Student: Which surface of the target does the binder cover? The target is a TtsA-like glycoside hydrolase family 108 domain-containing protein from Pseudomonadota: MSKIFKTALQRVLKHEGGYVNDPRDTGGETNFGITKTTARSYGYTGSMKDIPMDVVERIYKAMFWDAMSCDNFHFAVGFQLFDAAVNHGLLNARRILQRAVSVKDDGVIGPVSLAAIRAQPIFSLINLFNSERIAFYTRIPNFNIYGKGWMNRMSENLRYVAEDMA

The starting minibinder is: MRRLSRARLREIFGGFQEISAVAVAYGFERYGIAVTRENARRFHRVYPDLVDEFAEMVADPDSPAARRLFERFLRR

Predicted starting complex, target first:
Amino acid sequence: MSKIFKTALQRVLKHEGGYVNDPRDTGGETNFGITKTTARSYGYTGSMKDIPMDVVERIYKAMFWDAMSCDNFHFAVGFQLFDAAVNHGLLNARRILQRAVSVKDDGVIGPVSLAAIRAQPIFSLINLFNSERIAFYTRIPNFNIYGKGWMNRMSENLRYVAEDMA
Amino acid sequence: MRRLSRARLREIFGGFQEISAVAVAYGFERYGIAVTRENARRFHRVYPDLVDEFAEMVADPDSPAARRLFERFLRR
């Protein structure tokens, strides 16, 4: 597992809750933001409380990092795509990226989308992406309940842009 | 809408990303669907058939696409 992915994962896992199990709610075990059902679908059959970090790494890499092709971008871009996929889901993260480069936001990153993405200077791409992400959050009902946490996440991500572009 | 903690939201909507869970919970309240793990699981099974409507619903839970999605769920 690459050092750059492990760095990205540690940033994302700060936002995820620890082990959760509600005895009144069958099948509700979660650890590191991974449900038991998800862990089973990736072949892990052990205890959710004791899920090994190498298993967590494999799941996040497969579900999000590889699915967004984050390795094909400068790390500063790749991390922002990864974080968005984890928080918004793959389809909406792809649509946010498409809006950022002013192409049809059909959620399919094909040759037209890739050309538009690659035409953007990295700094412009990141700022446009994060602008569309913030706009996405503001349209969600219950922003009054969850929005501080989302804006703190975006504030931290802007600090990572500075770090990753340095 | 009931004020659900992030932790409770994860417990009920464990198969969804956080933003998706927020949007689905809002829609459940709007369409009179009880916010329960059972209904969240049932909704998760409907979602793969309606991926485009789901993405539109997450982006705008008051949209016509969201209406179509929740009305489809209620008919099942």

Tutor: It covers the target's helical patches around Asn87 and from Phe136 to Trp150, plus the loop around Asp25. All structures and outcomes here are computed, with no experiment behind them.

Student: What about changing the binder's glutamate 11 to histidine and arginine 41 to glutamate?

Tutor: Glu11 rests against target Val20, and Arg41 hydrogen-bonds to the target's Thr26 backbone. The pair is predicted to be harmless, with no real gain. His11 hydrogen-bonds to target Asp22 while Glu41 only grazes the loop, perhaps an even trade. The parent sequence stays.

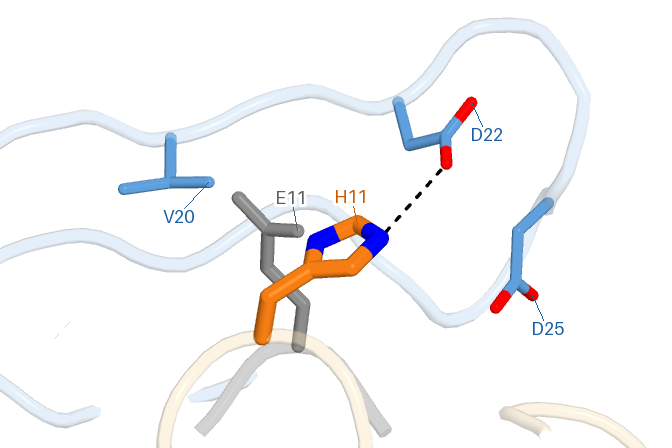
Glutamate 11 to histidine, with the old side chain gray, the new orange, and target Val20, Asp22 and Asp25 blue. Throughout, dashed lines are the polar contacts of just the one model drawn; the discussion ignores those that don't recur across predictions.

Student: And glutamine 17 to asparagine with arginine 37 to asparagine?

Tutor: Gln17 lies against target Val86, Asn87 and Gly89; Arg37 forms a salt bridge with target Asp25. By the model, this design is more likely to bind, and it becomes the parent sequence. Asn17 meets target Asn87 and His88, and Asn37 hydrogen-bonds to Asp25. Shorter polar side chains may fit more snugly, though neither edit is isolated.

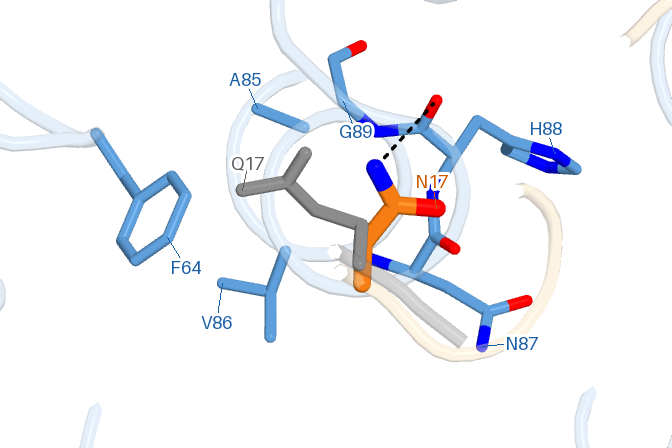
Glutamine 17 to asparagine, near target Val86, Asn87, His88 and Gly89.

Student: How about arginine 3 to leucine, arginine 6 to phenylalanine and alanine 55 to glutamate?

Tutor: The old residues touch target Ile145, Tyr146 and Leu91, respectively. The combination is predicted to be harmful. Those contacts persist and Phe6 adds target Trp150, so the cause is unclear; a charge beside nonpolar Leu91 may be costly.

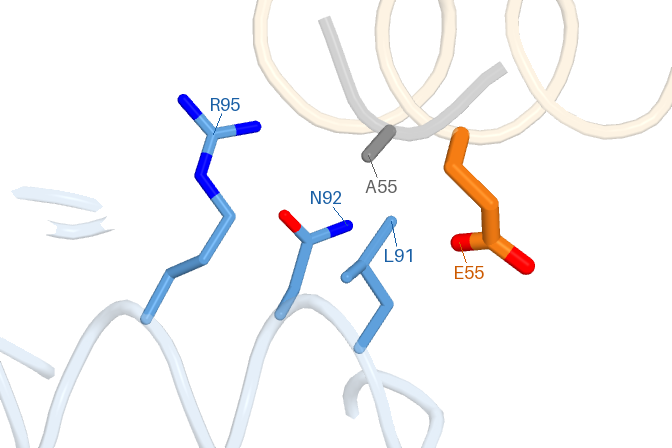
Alanine 55 to glutamate, near target Leu91, Asn92 and Arg95.

Student: What of leucine 9 to alanine with alanine 55 to leucine?

Tutor: Leu9 leans on target Tyr146, and Ala55 on target Leu91. The model finds binding far less likely and cannot place the binder reliably. Shrinking one side chain could leave a cavity, while enlarging the other could cause crowding.

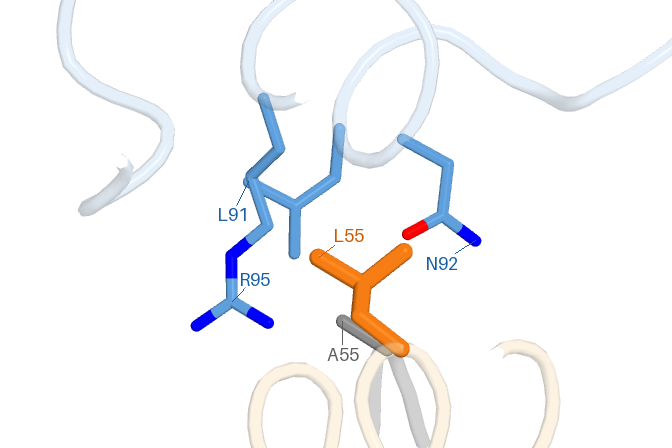
Alanine 55 to leucine, overlaid on the earlier pose near target Leu91, Asn92 and Arg95.

Student: And proline 61 to glutamine?

Tutor: Pro61, in a loop, touches target Pro141. The edit is predicted to be helpful and joins the parent sequence. Gln61 has no lasting target contact, but binder Glu18 gains a backbone hydrogen bond with target Asn87, while binder Ala55 and Ala59 leave target Leu91 and Phe136. Removing the rigid proline may let the binder reseat.

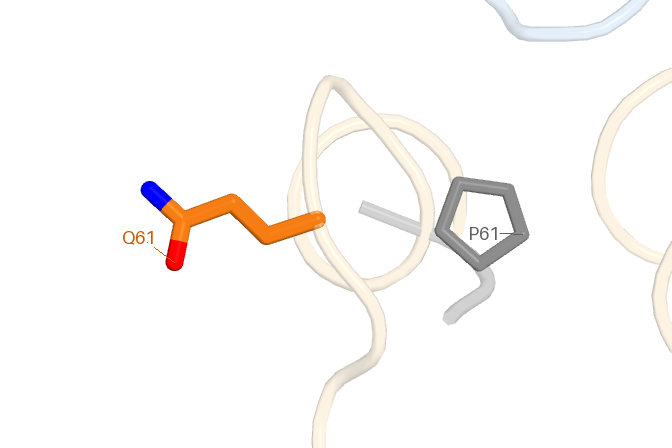
Proline 61 to glutamine, with the old binder overlaid on the new pose and no target residue near enough to draw.

Student: What about arginine 3 to tyrosine, isoleucine 19 to proline and asparagine 37 to arginine?

Tutor: Arg3 touches target Ile145, and Asn37 target Asp25. Ile19 makes a backbone hydrogen bond with target Asn87 and nestles among His88, Phe136, Tyr137 and Trp150. The set is predicted to be very harmful. Tyr3 adds target Tyr146 and Arg37 bonds to target Gly27's backbone, but Pro19 touches only target Phe136 and Ile140. Proline lacks a backbone NH, which plausibly explains the lost Asn87 bond.

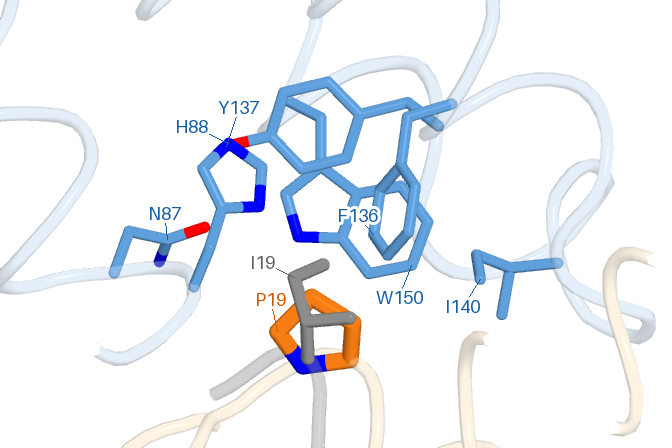
Isoleucine 19 to proline, among target Asn87, His88, Phe136, Tyr137, Ile140 and Trp150.

Student: And arginine 3 to glutamine with glutamate 18 to tyrosine?

Tutor: Arg3 rests on target Ile145; Glu18 hydrogen-bonds to target Asn87, backbone to backbone and through a side chain. Binding is much less likely, by the model. Gln3 adds target Tyr146. Tyr18 keeps the backbone bond but trades the other for one to target Trp150. Its bulk may disturb neighbors, since binder Ile19 loses target Phe136.

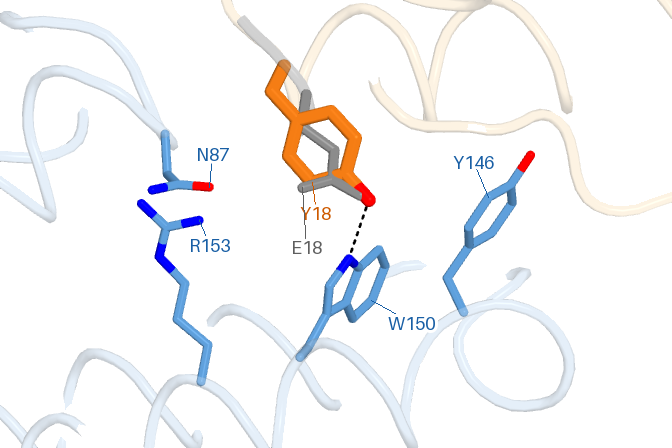
Glutamate 18 to tyrosine, near target Asn87, Tyr146, Trp150 and Arg153.

Student: How about arginine 8 to tyrosine and alanine 59 to leucine?

Tutor: Arg8 sits near the like-charged target Arg24, and Ala59 touches target Arg139. These edits are predicted to be harmful. Tyr8 has no stable target contact, while Leu59 spreads across target Phe136, Arg139 and Ile140. That bulk may shift the binder, whose Glu18 loses its backbone bond to target Asn87.

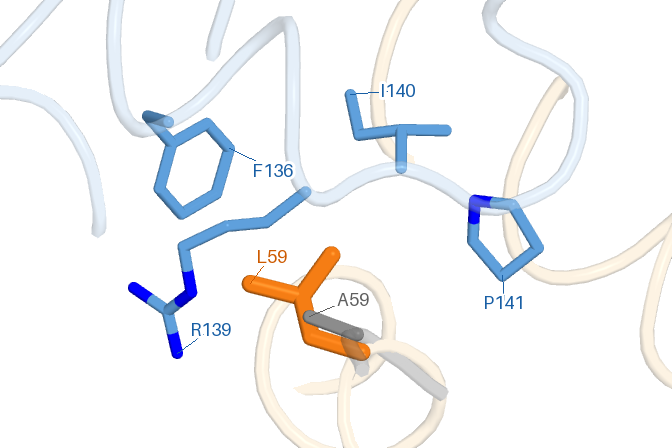
Alanine 59 to leucine, near target Phe136, Arg139, Ile140 and Pro141.

Student: What of glutamate 18 to serine, arginine 41 to lysine and aspartate 60 to phenylalanine?

Tutor: Glu18 bonds to target Asn87, Arg41 brushes the target's Asp25 loop, and Asp60 forms a salt bridge with target Arg139. This design is far less likely to bind, by the model, and no dependable pose emerges. Removing both acidic side chains probably sacrifices useful polar pairings.

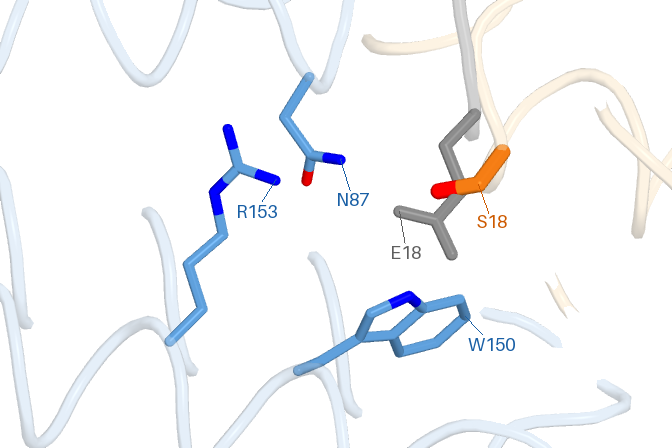
Glutamate 18 to serine, overlaid on the earlier pose near target Asn87, Trp150 and Arg153.

Student: And arginine 6 to glutamate with glutamate 53 to histidine?

Tutor: Arg6 lies on target Tyr146, near the positive Arg153; Glu53 touches target Leu91. The changes are predicted to be harmless but no better, so the parent sequence stands. Both new residues keep the packing, suggesting that charge matters little here.

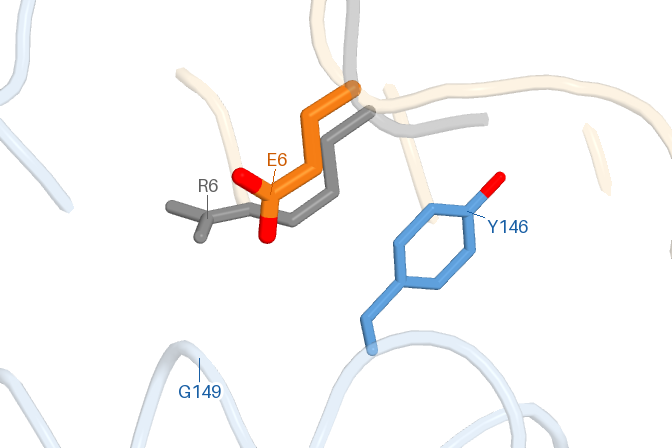
Arginine 6 to glutamate, near target Tyr146 and Gly149.

Student: What about leucine 4 to phenylalanine, leucine 9 to isoleucine and serine 20 to glutamate?

Tutor: Leu4's backbone hydrogen-bonds to target Tyr146, Leu9 packs against that ring, and Ser20 skims target His88. The prediction is strongly harmful. Phe4 and Ile9 keep those contacts, Glu20 finds no steady partner, and binder Glu18 loses its backbone bond to target Asn87. The altered shapes may misalign the binder.

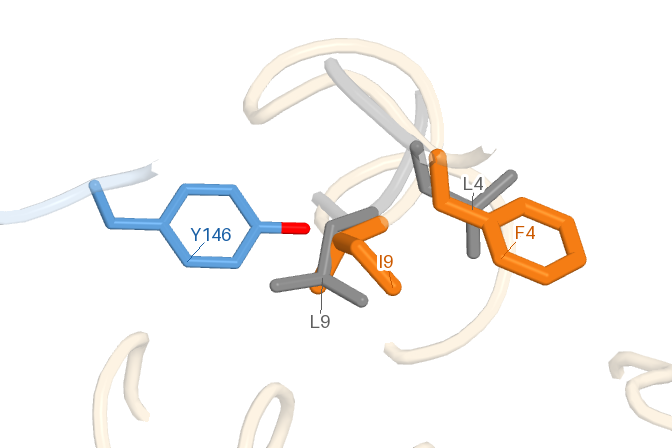
Leucine 4 to phenylalanine and leucine 9 to isoleucine, beside target Tyr146.

Student: How about alanine 34 to proline, asparagine 37 to arginine and leucine 74 to arginine?

Tutor: Only Asn37 consistently touches the target, at Asp25. Together they are predicted to be helpful, giving a new parent sequence. Arg37 hydrogen-bonds to target Gly28's backbone, while Pro34 and Arg74 remain off the interface. Arginine's reach may help, or proline may stiffen its loop; the credit cannot be divided.

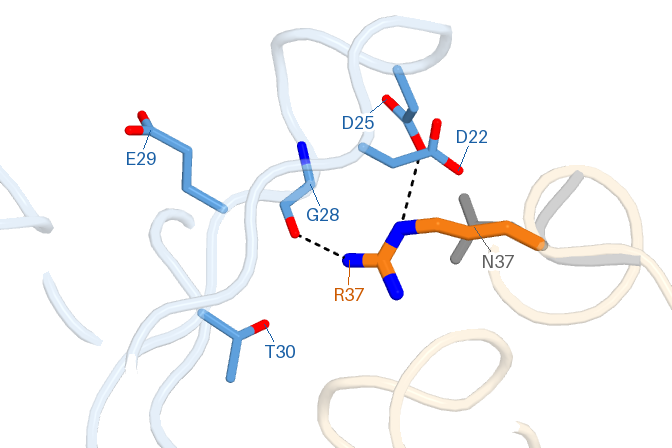
Asparagine 37 to arginine, near target Asp22, Asp25, Gly28, Glu29 and Thr30.

Student: And arginine 10 to tryptophan?

Tutor: Arg10 hydrogen-bonds to target His15's backbone and touches Gly17. By the model, binding becomes less likely. Trp10 keeps only the Gly17 contact, and binder Arg6 and Leu9 come off target Tyr146. A slender, flexible hydrogen-bond donor apparently fits better than a broad ring.

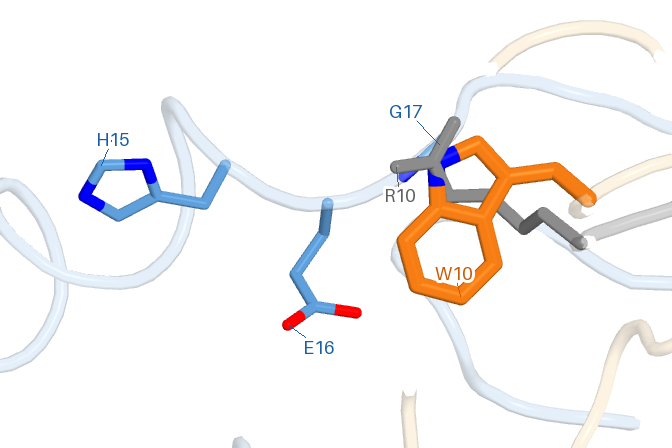
Arginine 10 to tryptophan, near target His15, Glu16 and Gly17.

Student: What of isoleucine 19 to proline with alanine 59 to glycine?

Tutor: Ile19 bonds to target Asn87's backbone and fills the aromatic pocket beside it; Ala59 touches target Arg139. The pair is predicted to be harmful. Pro19 again loses that bond, along with target His88 and Trp150, and Gly59 scarcely reaches Arg139. Both substitutions could also weaken their helices.

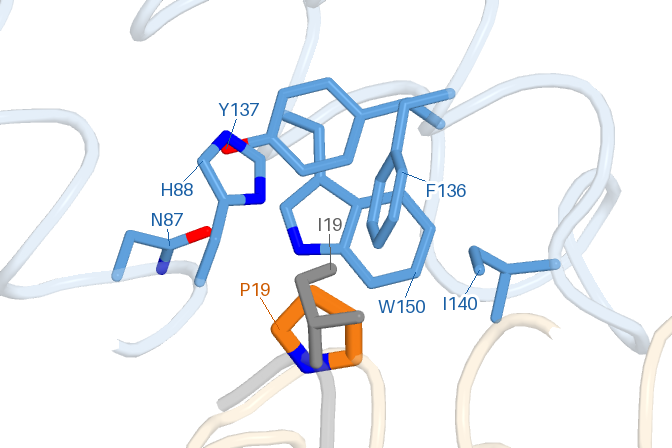
Isoleucine 19 to proline, surrounded by target Asn87, His88, Phe136, Tyr137, Ile140 and Trp150.

Student: What about arginine 3 to valine, asparagine 17 to histidine and glutamate 56 to tryptophan?

Tutor: Arg3 touches target Ile145, Asn17 bonds to target His88's backbone, and Glu56 forms salt bridges with target Arg99 and Arg139. The model makes this design much less likely to bind. Val3 keeps its contact, His17 bonds to target Val86's backbone instead, and Trp56 packs broadly from target Asn92 to Arg99. Binder Glu56's bridges and Asp60's vanish, and packing probably cannot replace them.

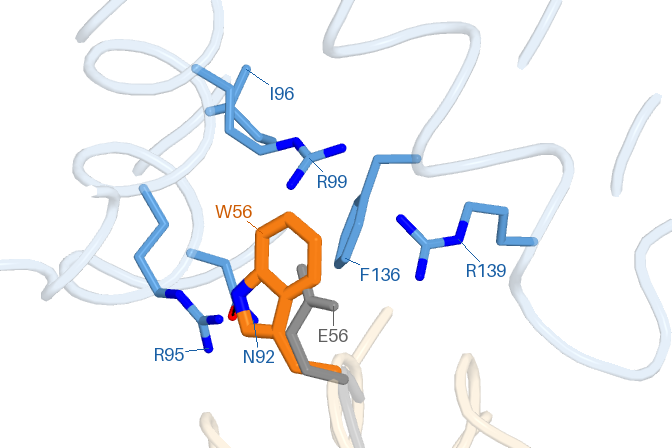
Glutamate 56 to tryptophan, near target Asn92, Arg95, Ile96, Arg99, Phe136 and Arg139.

Student: And leucine 9 to tryptophan with alanine 59 to glutamine?

Tutor: Leu9 touches target Tyr146, and Ala59 target Arg139. The result is predicted to be harmful. Trp9 stays on Tyr146 and Gln59 hydrogen-bonds to Arg139, but binder Leu4 and Arg6 lose Tyr146, perhaps displaced by the larger ring.

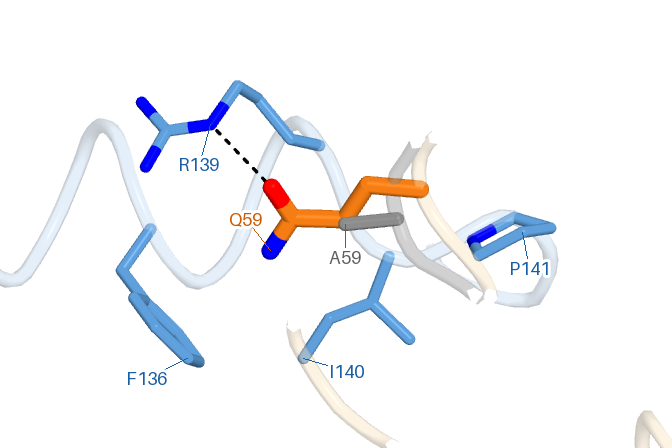
Alanine 59 to glutamine, near target Phe136, Arg139, Ile140 and Pro141.

Student: Which design is best overall?

Tutor: The parent sequence carrying Asn17, Pro34, Gln61 and Arg74, with Arg37 restored. By the model, it is far more likely to bind than the start, and its interface is confidently predicted: MRRLSRARLREIFGGFNEISAVAVAYGFERYGIPVTRENARRFHRVYPDLVDEFAEMVADQDSPAARRLFERFRRR

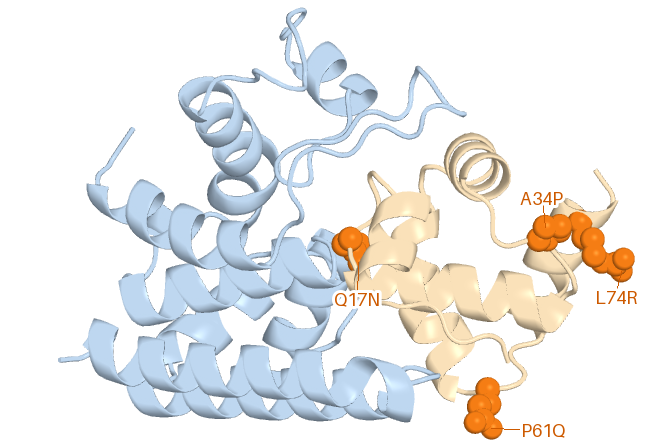
The final complex, with the target pale blue, the binder pale orange and side chains differing from the start as orange spheres.

Student: So what does this target want from a binder?

Tutor: The predictions favor nonpolar side chains at binder positions 19 and 22 against target Ile140 and Trp150, leucine at 9 against target Tyr146, and backbone hydrogen bonds from 18 and 19 to target Asn87. Around that core, they favor binder Asn17 and Glu18 as polar partners, acids at 56 and 60 facing target arginines, arginines at 10 and 37 reaching target backbone, and alanine at 55 and 59.

They argue against proline at binder positions 19 and 61, tryptophan at 10, and gaining bulk at the expense of polar pairings. Most edits come in groups, so the single edits at 10 and 61 give the firmest evidence.